# Substitutions in an antibody Fv against DNA ligase

The target is DNA ligase from Enterobacteriaceae, possibly a single domain of it.

Target sequence (residues unprefixed): MEPIEQQLTELRTTLRHHEYLYHVMDAPEIPDAEYDRLMRELRELEAQRPDLITPDSPTQRVARRR

Starting Fv (heavy chain H: and light chain L:, each numbered sequentially): VH: QVQLQESGPGLVKPSETLSLTCTVSGGSISSSTSQWGWIRQPPGKGLEWIGSIDFFGITLYNPSLKSRVTISVDTSKNQFSLKMNSMTAADTAVYYCARGKFTPGPGVPDIFSLYFDYWGQGTLVTVSS VL: QSALTQPPSVSGAPGQRVAISCTGSSADVGDGLIVHWYQQLPRTAPKLLIYGNDKRPSGVPDRFSGSQSGTSASLVITGLQPEDEADYFCQSYVLRIGLSVFGTGTKVTVL

Structure prediction before any mutation:
């Protein structure tokens, strides 16, 4: 696995974990600014390698939180 | 390469509070994709997860221990810590700190799991009067 | 109520194949079991051996392999070597409650 593929996997899974904590476990979420920062980082990596964008990426979904 | 090292007292009296620190080197505790965990092992026994914390301060605790455990991060020292109140002889164990990462299930991205890829060498904590 | 059950011990001669099972409860496997494996050599810390059921970190020999089916996972060691004599633990994460659970542990003895 390429290093960028591992980095994308880690970032996507981290975002999904925080979404799961909020939606399912009713646990505290990270601040909106931090979530947005992670999402921007993910978008930047995907822009560098559009061939690695997955349909299930957090960037390909309707916004989940405000 | 990330390295972790536990530090703290090796002897704790019953009913007192254990305080351990894990120093991270060769990497930053401020990683937004990393979890920082504490796991213990009574002598000759299996492994028990105590809890984990991420850079944002979000904690997960073993429900059986949650009432007496606090995990915290000190980013200025590149450290994270464990406090465990009301220690008893049953808490005698080797305590490990570890770095965790989440990985998705194969073909099912909504299912994911936490694993620990780097471990400290462990520190024995004995609870004795 | 240990969530992950392993056999207490397995053994094999050098060069042989051994397998270690890791079985979760049906309540914890409802959405799919994802298992990680750790090797603990005598008097040392655990070391990650397999993650995500079947992925090997860099530096782990390919004679170690993992698989998962249903409520069980398996670690297989082929070409068993004397240095493989250790304790092996599986571990999973119960997503609904954010709980990391280790298996009961298996001692591998090399004859």
């Amino acid at each position: 696995m390429e290093p960028i593929e591992q980095q994308l996997t880690e970032l996507r899974t981290t975002l999904r974990h925080h979404e799961y904590l909020y939606h399912v476990m009713d646990a505290p979420e990270i601040p909106d600014a931090e979530y947005d920062r992670l999402m921007r980082e993910l978008r930047e990596l995907e822009a560098q390698r559009p061939d690695l964008i997955t349909p299930d990426s957090p960037t390909q979904r309707v916004a989940r939180r405000r | 390469q990330v390295q972790l090292q536990e530090s703290g007292p090796g002897l704790v009296k019953p009913s007192e509070t254990l305080s351990l620190t894990c120093t991270v080197s060769g990497g930053s505790i401020s990683s937004s994709t990393s979890q920082w965990g504490w796991i213990r092992q009574p002598p000759g026994k299996g492994l028990e997860w105590i809890g984990s914390i991420d850079f944002f301060g979000i904690t997960l605790y073993n429900p059986s221990l949650k009432s007496r455990v606090t995990i915290s991060v000190d980013t200025s020292k590149n450290q994270f810590s464990l406090k465990m109140n009301s220690m008893t002889a049953a808490d005698t164990a080797v305590y490990y700190c570890a770095r965790g990462k989440f990985t998705p299930g194969p073909g099912v991205p909504d299912i994911f799991s936490l694993y620990f890829d780097y471990w400290g060498q462990g520190t024995l904590v004995t609870v004795s009067s | 109520q240990s969530a992950l059950t392993q056999p207490p011990s397995v053994s094999g001669a050098p060069g042989q194949r051994v397998a270690i099972s890791c079985t979760g409860s049906s309540a914890d496997v409802g959405d799919g079991l994802i298992v990680h494996w750790y090797q603990q050599l005598p008097r040392t810390a655990p070391k990650l051996l397999i993650y995500g059921n079947d992925k090997r970190p860099s530096g782990v020999p390919d004679r170690f392999s993992g698989s998962q089916s249903g409520t069980s996972a398996s670690l297989v060691i082929t070409g068993l070597q004397p240095e493989d004599e250790a304790d092996y633990f599986c571990q999973s994460y119960v997503l609904r409650i954010g709980l990391s659970v280790f298996g009961t542990g298996t001692k591998v003895t090399v004859l």

All structures and binding effects here are computed predictions, and none is measured.

## Step 1: F to L at position H:56, F to E at H:112, L to A at L:95

Q: Do these substitutions do anything to binding at all?

A: Yes, they are predicted to weaken it, so the starting design remains the reference, the best so far. Two aromatic rings and a leucine give way to smaller or charged groups. Neither design has a reliable pose, so contacts cannot explain the loss.

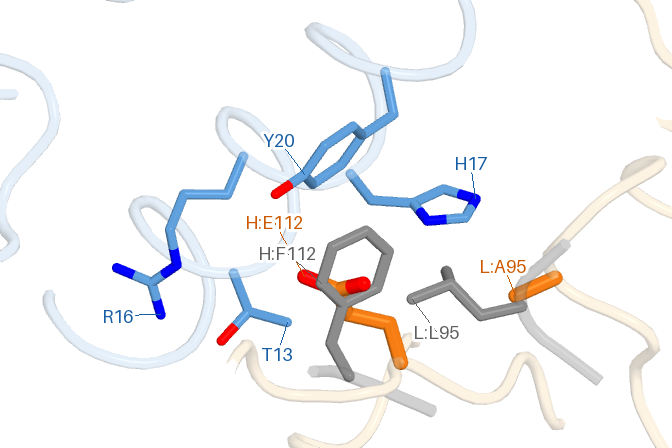
F to E at H:112 and L to A at L:95 near T13, R16, H17 and Y20, with old side chains gray, new ones orange and target residues blue. Throughout, dashed lines are the polar contacts of just the one model drawn; a bond that most other predictions lack is treated as absent in the text.

## Step 2: L to I at position H:60, Y to E at H:115

Q: How would you characterise this pair's impact on the bound state?

A: The modelled bound state is destabilised, and the pair is dropped. One substitution shifts a branch point in CDR-H2, and the other trades a CDR-H3 ring for an acid. With no dependable pose, the cause is unclear.

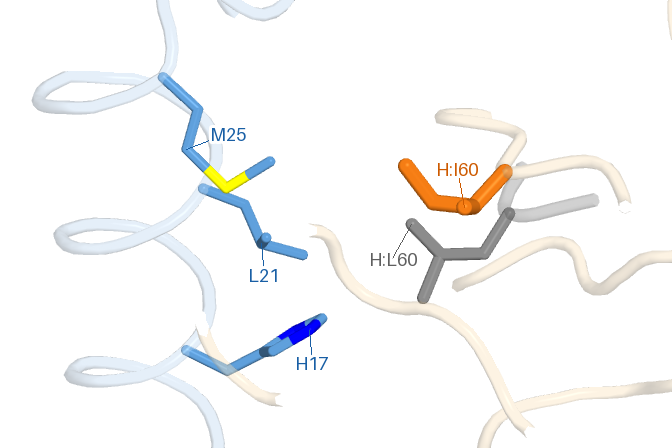
L to I at H:60, with H17, L21 and M25.

## Step 3: S to Y at position H:32, G to A at L:98

Q: Is this variant worth synthesizing if my goal is tighter binding?

A: Probably not; predicted binding looks unchanged, and the reference stays. Adding a ring to CDR-H1 and a methyl group to CDR-L3 leaves the pose unresolved.

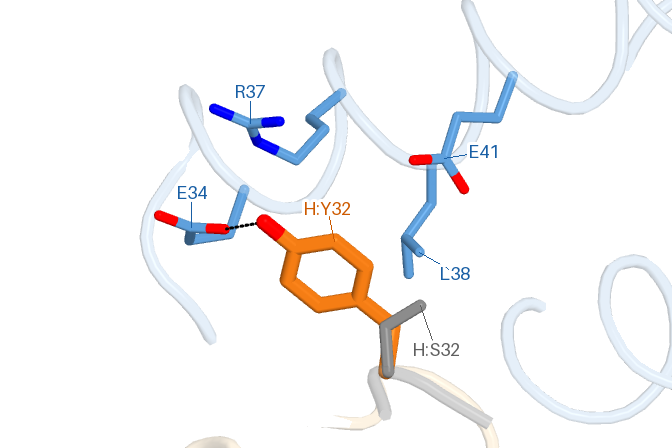
S to Y at H:32, with E34, R37, L38 and E41.

## Step 4: Y to F at position L:93, G to V at L:98

Q: Following these substitutions, how does the binder compare with the reference?

A: It is expected to bind comparably, and neither is kept. CDR-L3 loses a hydroxyl and gains a branched hydrophobe, still without a convincing placement on the target.

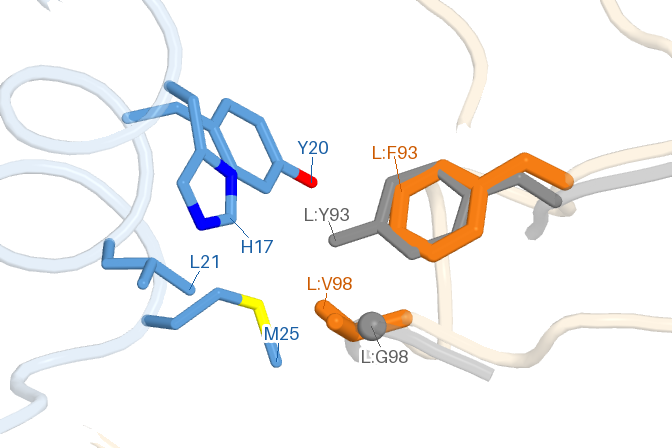
Y to F at L:93 and G to V at L:98, with H17, Y20, L21 and M25.

## Step 5: F to Y at position H:55, L to N at L:95

Q: Does this pair favour or disfavour binding?

A: It favours predicted binding, and the variant becomes the reference. A credible pose emerges, with H:Y55 in CDR-H2 grazing E34 and R37, and L:N95 in CDR-L3 resting against Y20. Both substitutions add polarity, which may suit these charged and polar neighbours, though their contributions cannot be separated.

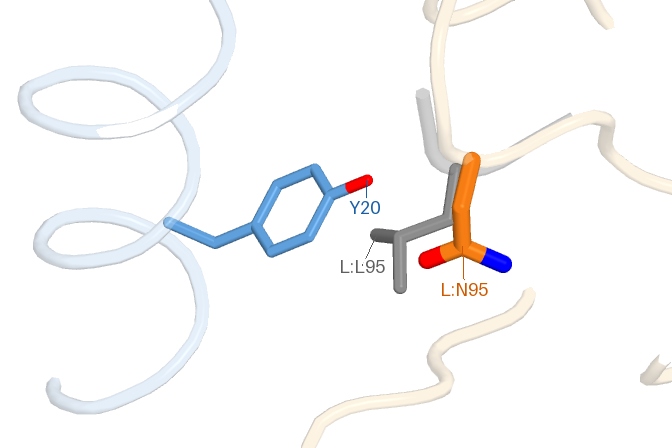
L to N at L:95, beside Y20.

## Step 6: S to W at position H:32, I to L at H:58, F to L at H:112

Q: Do these substitutions affect binding at all?

A: Yes, they greatly weaken it in the prediction, and are discarded. In the reference, H:S32 hydrogen-bonds to R37, H:I58 brushes H18, L21, A27, P28 and I30, and H:F112 lies against T13, R16, H17 and Y20. The variant has no trustworthy pose. Tryptophan may crowd the serine's site, or leucine may cover the target helix less well than phenylalanine.

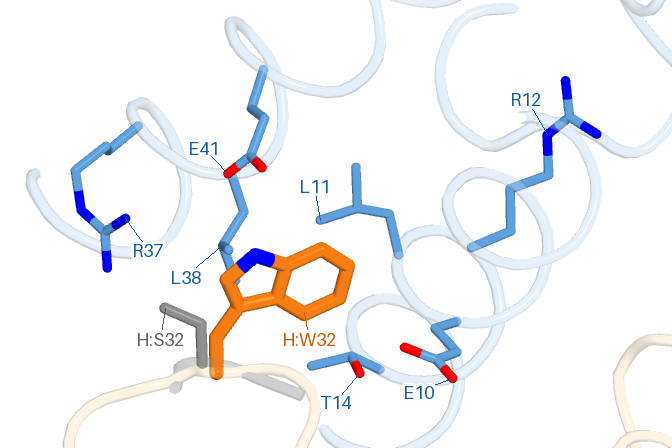
S to W at H:32, overlaid on the earlier pose, with E10, L11, R37, L38 and E41.

## Step 7: T to S at position H:33, F to R at H:56

Q: What is this pair's impact on the bound state?

A: The computed bound state is strongly destabilised, so the reference stands. H:T33 in CDR-H1 sits against E10 and L11, while H:F56 in CDR-H2 nestles among H18, I30, E34 and L38. The variant loses this defined pose. Serine lacks threonine's methyl group, and charged arginine may fit the partly hydrophobic site poorly despite the nearby E34.

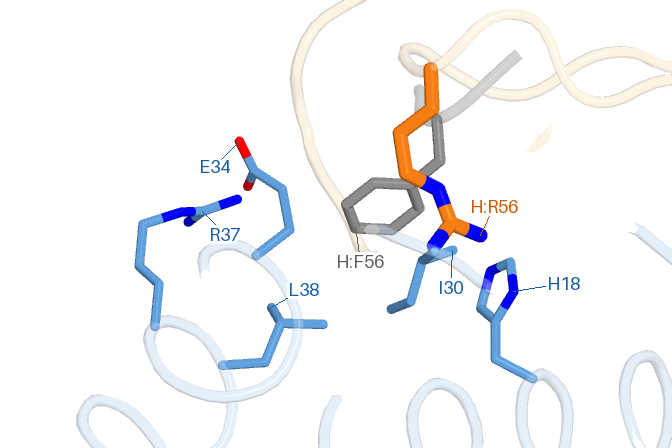
F to R at H:56, overlaid on the earlier pose, with H18, I30, E34, R37 and L38.

## Step 8: D to Y at position H:54, V to I at L:94

Q: Is this variant worth making for tighter binding?

A: Yes, likely worth it: predicted binding improves, and it becomes the reference. In CDR-H2, H:D54 hydrogen-bonds to H18, whereas H:Y54 lies across T14, H17 and H18 and hydrogen-bonds to H17. H:Y55 also gains hydrogen bonds to E34 and R37, and H:F56 reaches P31.

Tyrosine plausibly suits the histidines by offering both a flat face and a hydroxyl. Neither residue at L:94 makes lasting target contact, though an indirect contribution is possible.

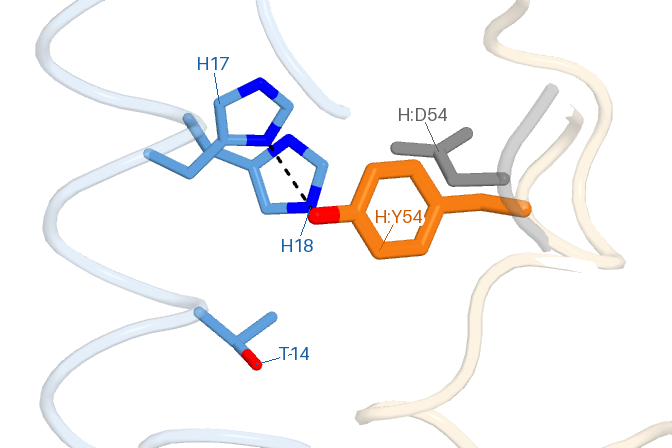
D to Y at H:54, with T14, H17 and H18.

## Step 9: F to Y at position H:56, G to S at L:32

Q: After these substitutions, how does binding compare with the reference?

A: It is predicted to be far worse, and the pair is dropped. In the reference, H:F56 meets H18, I30, P31 and E34, while L:G32 in CDR-L1 has no stable contact. The variant's placement is uncertain. The added hydroxyl may disturb the site, or replacing glycine may reshape the loop; contacts cannot decide.

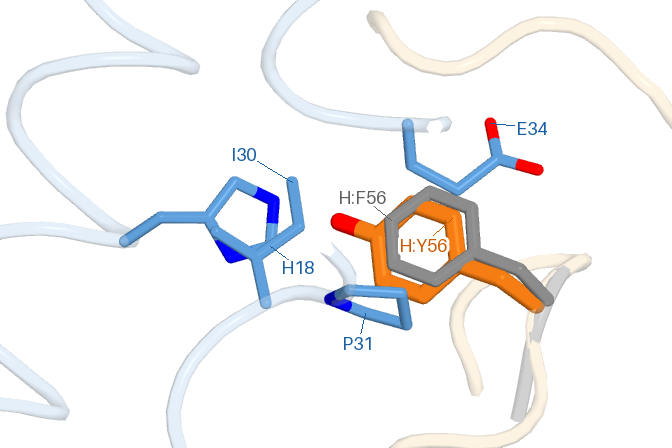
F to Y at H:56, overlaid on the earlier pose, with H18, I30, P31 and E34.

## Step 10: F to Y at position H:56, T to V at H:103, N to L at L:95

Q: Does this combination favour or disfavour binding?

A: It disfavours modelled binding and is not kept. H:Y56 gives up P31 but retains H18, I30 and E34, adding a hydrogen bond to H18, while H:I58 settles against H18 and P28. H:V103 loses threonine's faint contact with T13, and L:L95 still meets Y20.

Elsewhere, H:Y54 stops packing against H17, H:F112 leaves Y20, and L:R96 loses its backbone hydrogen bond to Y20. These losses may outweigh the gains.

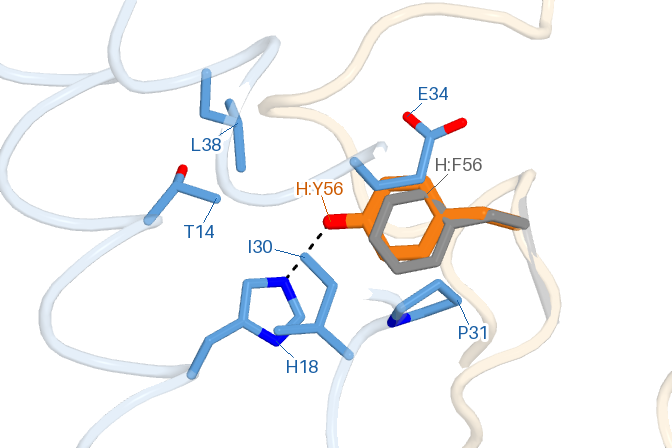
F to Y at H:56, with H18, I30, P31 and E34.

## Step 11: S to R at position H:32, F to Q at H:56, Y to F at L:93

Q: Do these substitutions change binding at all?

A: Yes, predicted binding weakens sharply, and the reference stays. No clear pose survives. Arginine is much longer than H:S32, which sits against L38; glutamine removes the H:56 ring from H18 and I30; and phenylalanine cannot make the hydrogen bond from L:Y93 to H17. Any of these could be responsible.

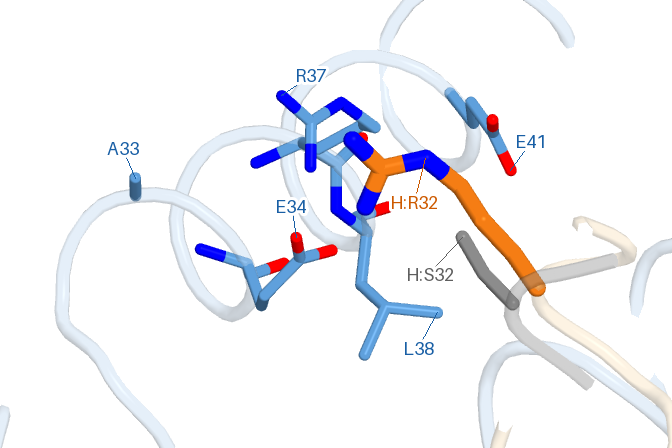
S to R at H:32, overlaid on the earlier pose, with E34, R37, L38 and E41.

## Step 12: Y to S at position H:115, R to Y at L:96

Q: How would you describe this pair's effect on the bound state?

A: The predicted bound state is greatly destabilised and its pose uncertain, so both are dropped. In the reference, H:Y115 only skims Q6, and L:R96 hydrogen-bonds to Y20 through backbone, which tyrosine could in principle also do. These contacts hardly explain so large a loss; the side chains may support their loops.

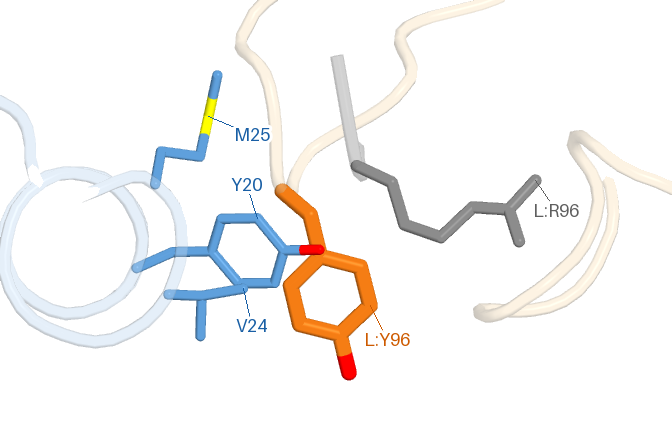
R to Y at L:96, overlaid on the earlier pose, with Y20, V24 and M25.

## Step 13: S to N at position H:32, F to T at H:102, P to T at H:104

Q: Should I synthesize this variant for tighter binding?

A: No, it is expected to bind far worse, and the reference holds. H:S32 meets L38, and in CDR-H3, H:F102 covers T13 and H17 while H:P104 covers T9 and T13. The variant has no settled pose. The threonines may sacrifice both ring packing and proline's rigidity, and asparagine may also contribute.

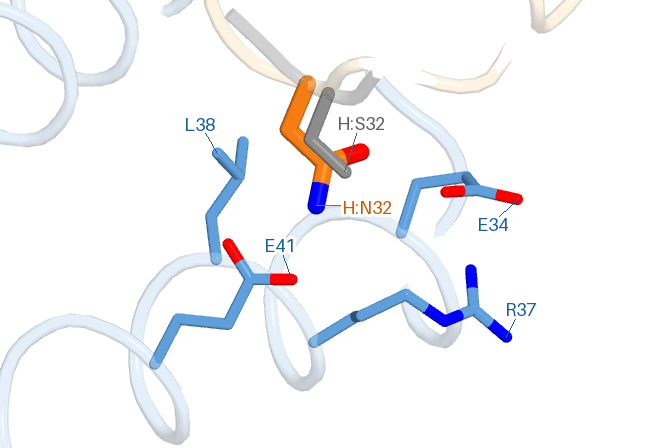
S to N at H:32, overlaid on the earlier pose, with E34, R37, L38 and E41.

## Step 14: F to Y at position H:56, G to K at H:105, G to I at L:98

Q: With these substitutions, how does the binder compare with the reference?

A: It is predicted to bind far better and becomes the reference. L:G98 only grazes M25, whereas L:I98 rests against hydrophobic L21 and V24. H:Y56 again trades P31 for a hydrogen bond to H18, and H:I58 closes onto H18 and P28. H:S32 exchanges L38 for a hydrogen bond to E41, H:Y55 loses its bond to E34, and H:F112 leaves Y20. H:105 makes no persistent contact before or after.

Tyrosine at H:56 also appears in the unfavourable steps 9 and 10, so its partners seem to matter. The isoleucine's new packing is a plausible explanation, although no variant isolates it.

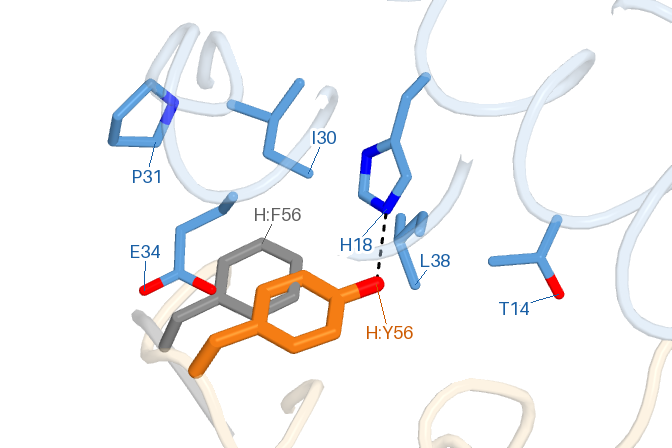
F to Y at H:56, with H18, I30, P31 and E34.

## Step 15: Y to Q at position H:54, F to M at H:112, N to I at L:95

Q: Do these substitutions favour or disfavour binding?

A: They do neither in the prediction, so the reference stays. H:Q54 gives up tyrosine's packing and its hydrogen bond to H17, bonding to H18 instead. H:M112 covers T13, R16 and H17 as phenylalanine does. L:I95 keeps Y20, adds a backbone hydrogen bond to it and reaches H17. H:P104 gains packing against T13, and L:Y93 against H17. Gains and losses may cancel.

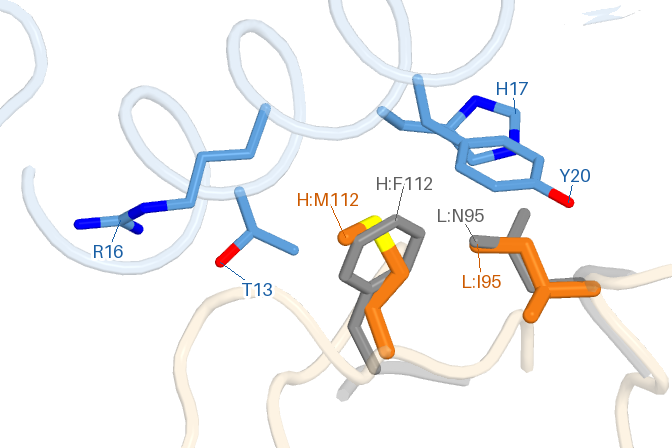
F to M at H:112 and N to I at L:95, with T13, R16, H17 and Y20.

## Step 16: Y to A at position H:55, Y to F at H:56, F to R at H:112

Q: Do these substitutions do anything to binding?

A: Yes, they severely weaken computed binding, and are discarded. The pose is no longer defined. Alanine removes a ring that brushes R37, and phenylalanine cannot hydrogen-bond to H18. Arginine at H:112 would bring positive charge beside R16, a possible repulsion. Since earlier references carry H:F56, the other substitutions are likelier causes.

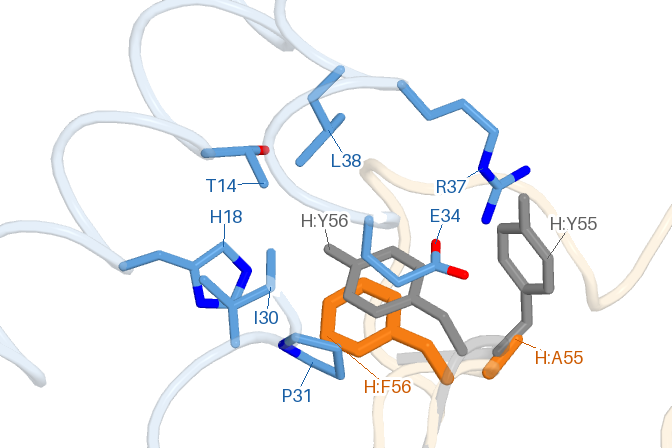
Y to A at H:55 and Y to F at H:56, overlaid on the earlier pose, with H18, I30, E34 and R37.

## The best design and what the target wants

The best design comes from step 14, with a confidently modelled interface and far better predicted binding than the start. It carries H:Y54, H:Y55, H:Y56, H:K105, L:I94, L:N95 and L:I98.

Final sequence: VH: QVQLQESGPGLVKPSETLSLTCTVSGGSISSSTSQWGWIRQPPGKGLEWIGSIYYYGITLYNPSLKSRVTISVDTSKNQFSLKMNSMTAADTAVYYCARGKFTPKPGVPDIFSLYFDYWGQGTLVTVSS VL: QSALTQPPSVSGAPGQRVAISCTGSSADVGDGLIVHWYQQLPRTAPKLLIYGNDKRPSGVPDRFSGSQSGTSASLVITGLQPEDEADYFCQSYINRIILSVFGTGTKVTVL

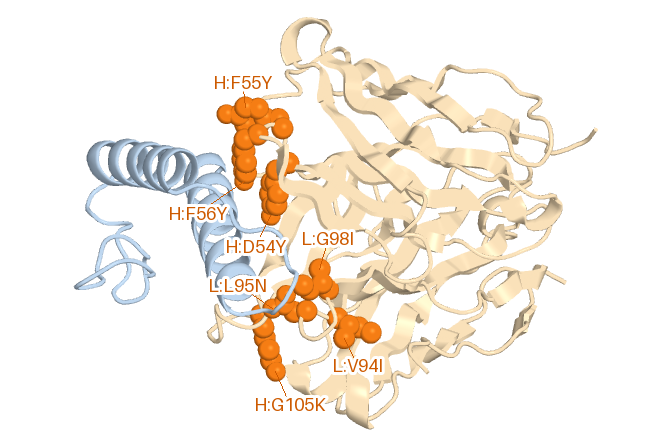
The whole final complex, with the target pale blue, the binder pale orange and side chains that differ from the start as orange spheres.

The predictions favour broad coverage of the target helix from T9 to L21. H:F102, H:P104 and H:F112 pack along T9, T13, R16 and H17, while H:Y54, H:Y56 and L:Y93 offer rings with hydroxyls to H17 and H18. L:N95 meets Y20. Aliphatic side chains at H:58, H:60 and L:98 suit the hydrophobic patch of L21, V24, P28 and I30.

Charged target residues find complementary partners: H:K101 forms a salt bridge with E10, and H:D110 with R16. Small hydroxyl-bearing H:S32 and H:T33 hydrogen-bond to E41 and E10 respectively.

Glutamine at H:54, methionine at H:112 and isoleucine at L:95 appear tolerable together. The predictions discourage charge at H:112, non-aromatic residues at H:56, enlarging H:S32 once the pose is established, and removing the rings at H:102, H:104 or H:115. Each caution comes from combined substitutions, so none is established for a single position.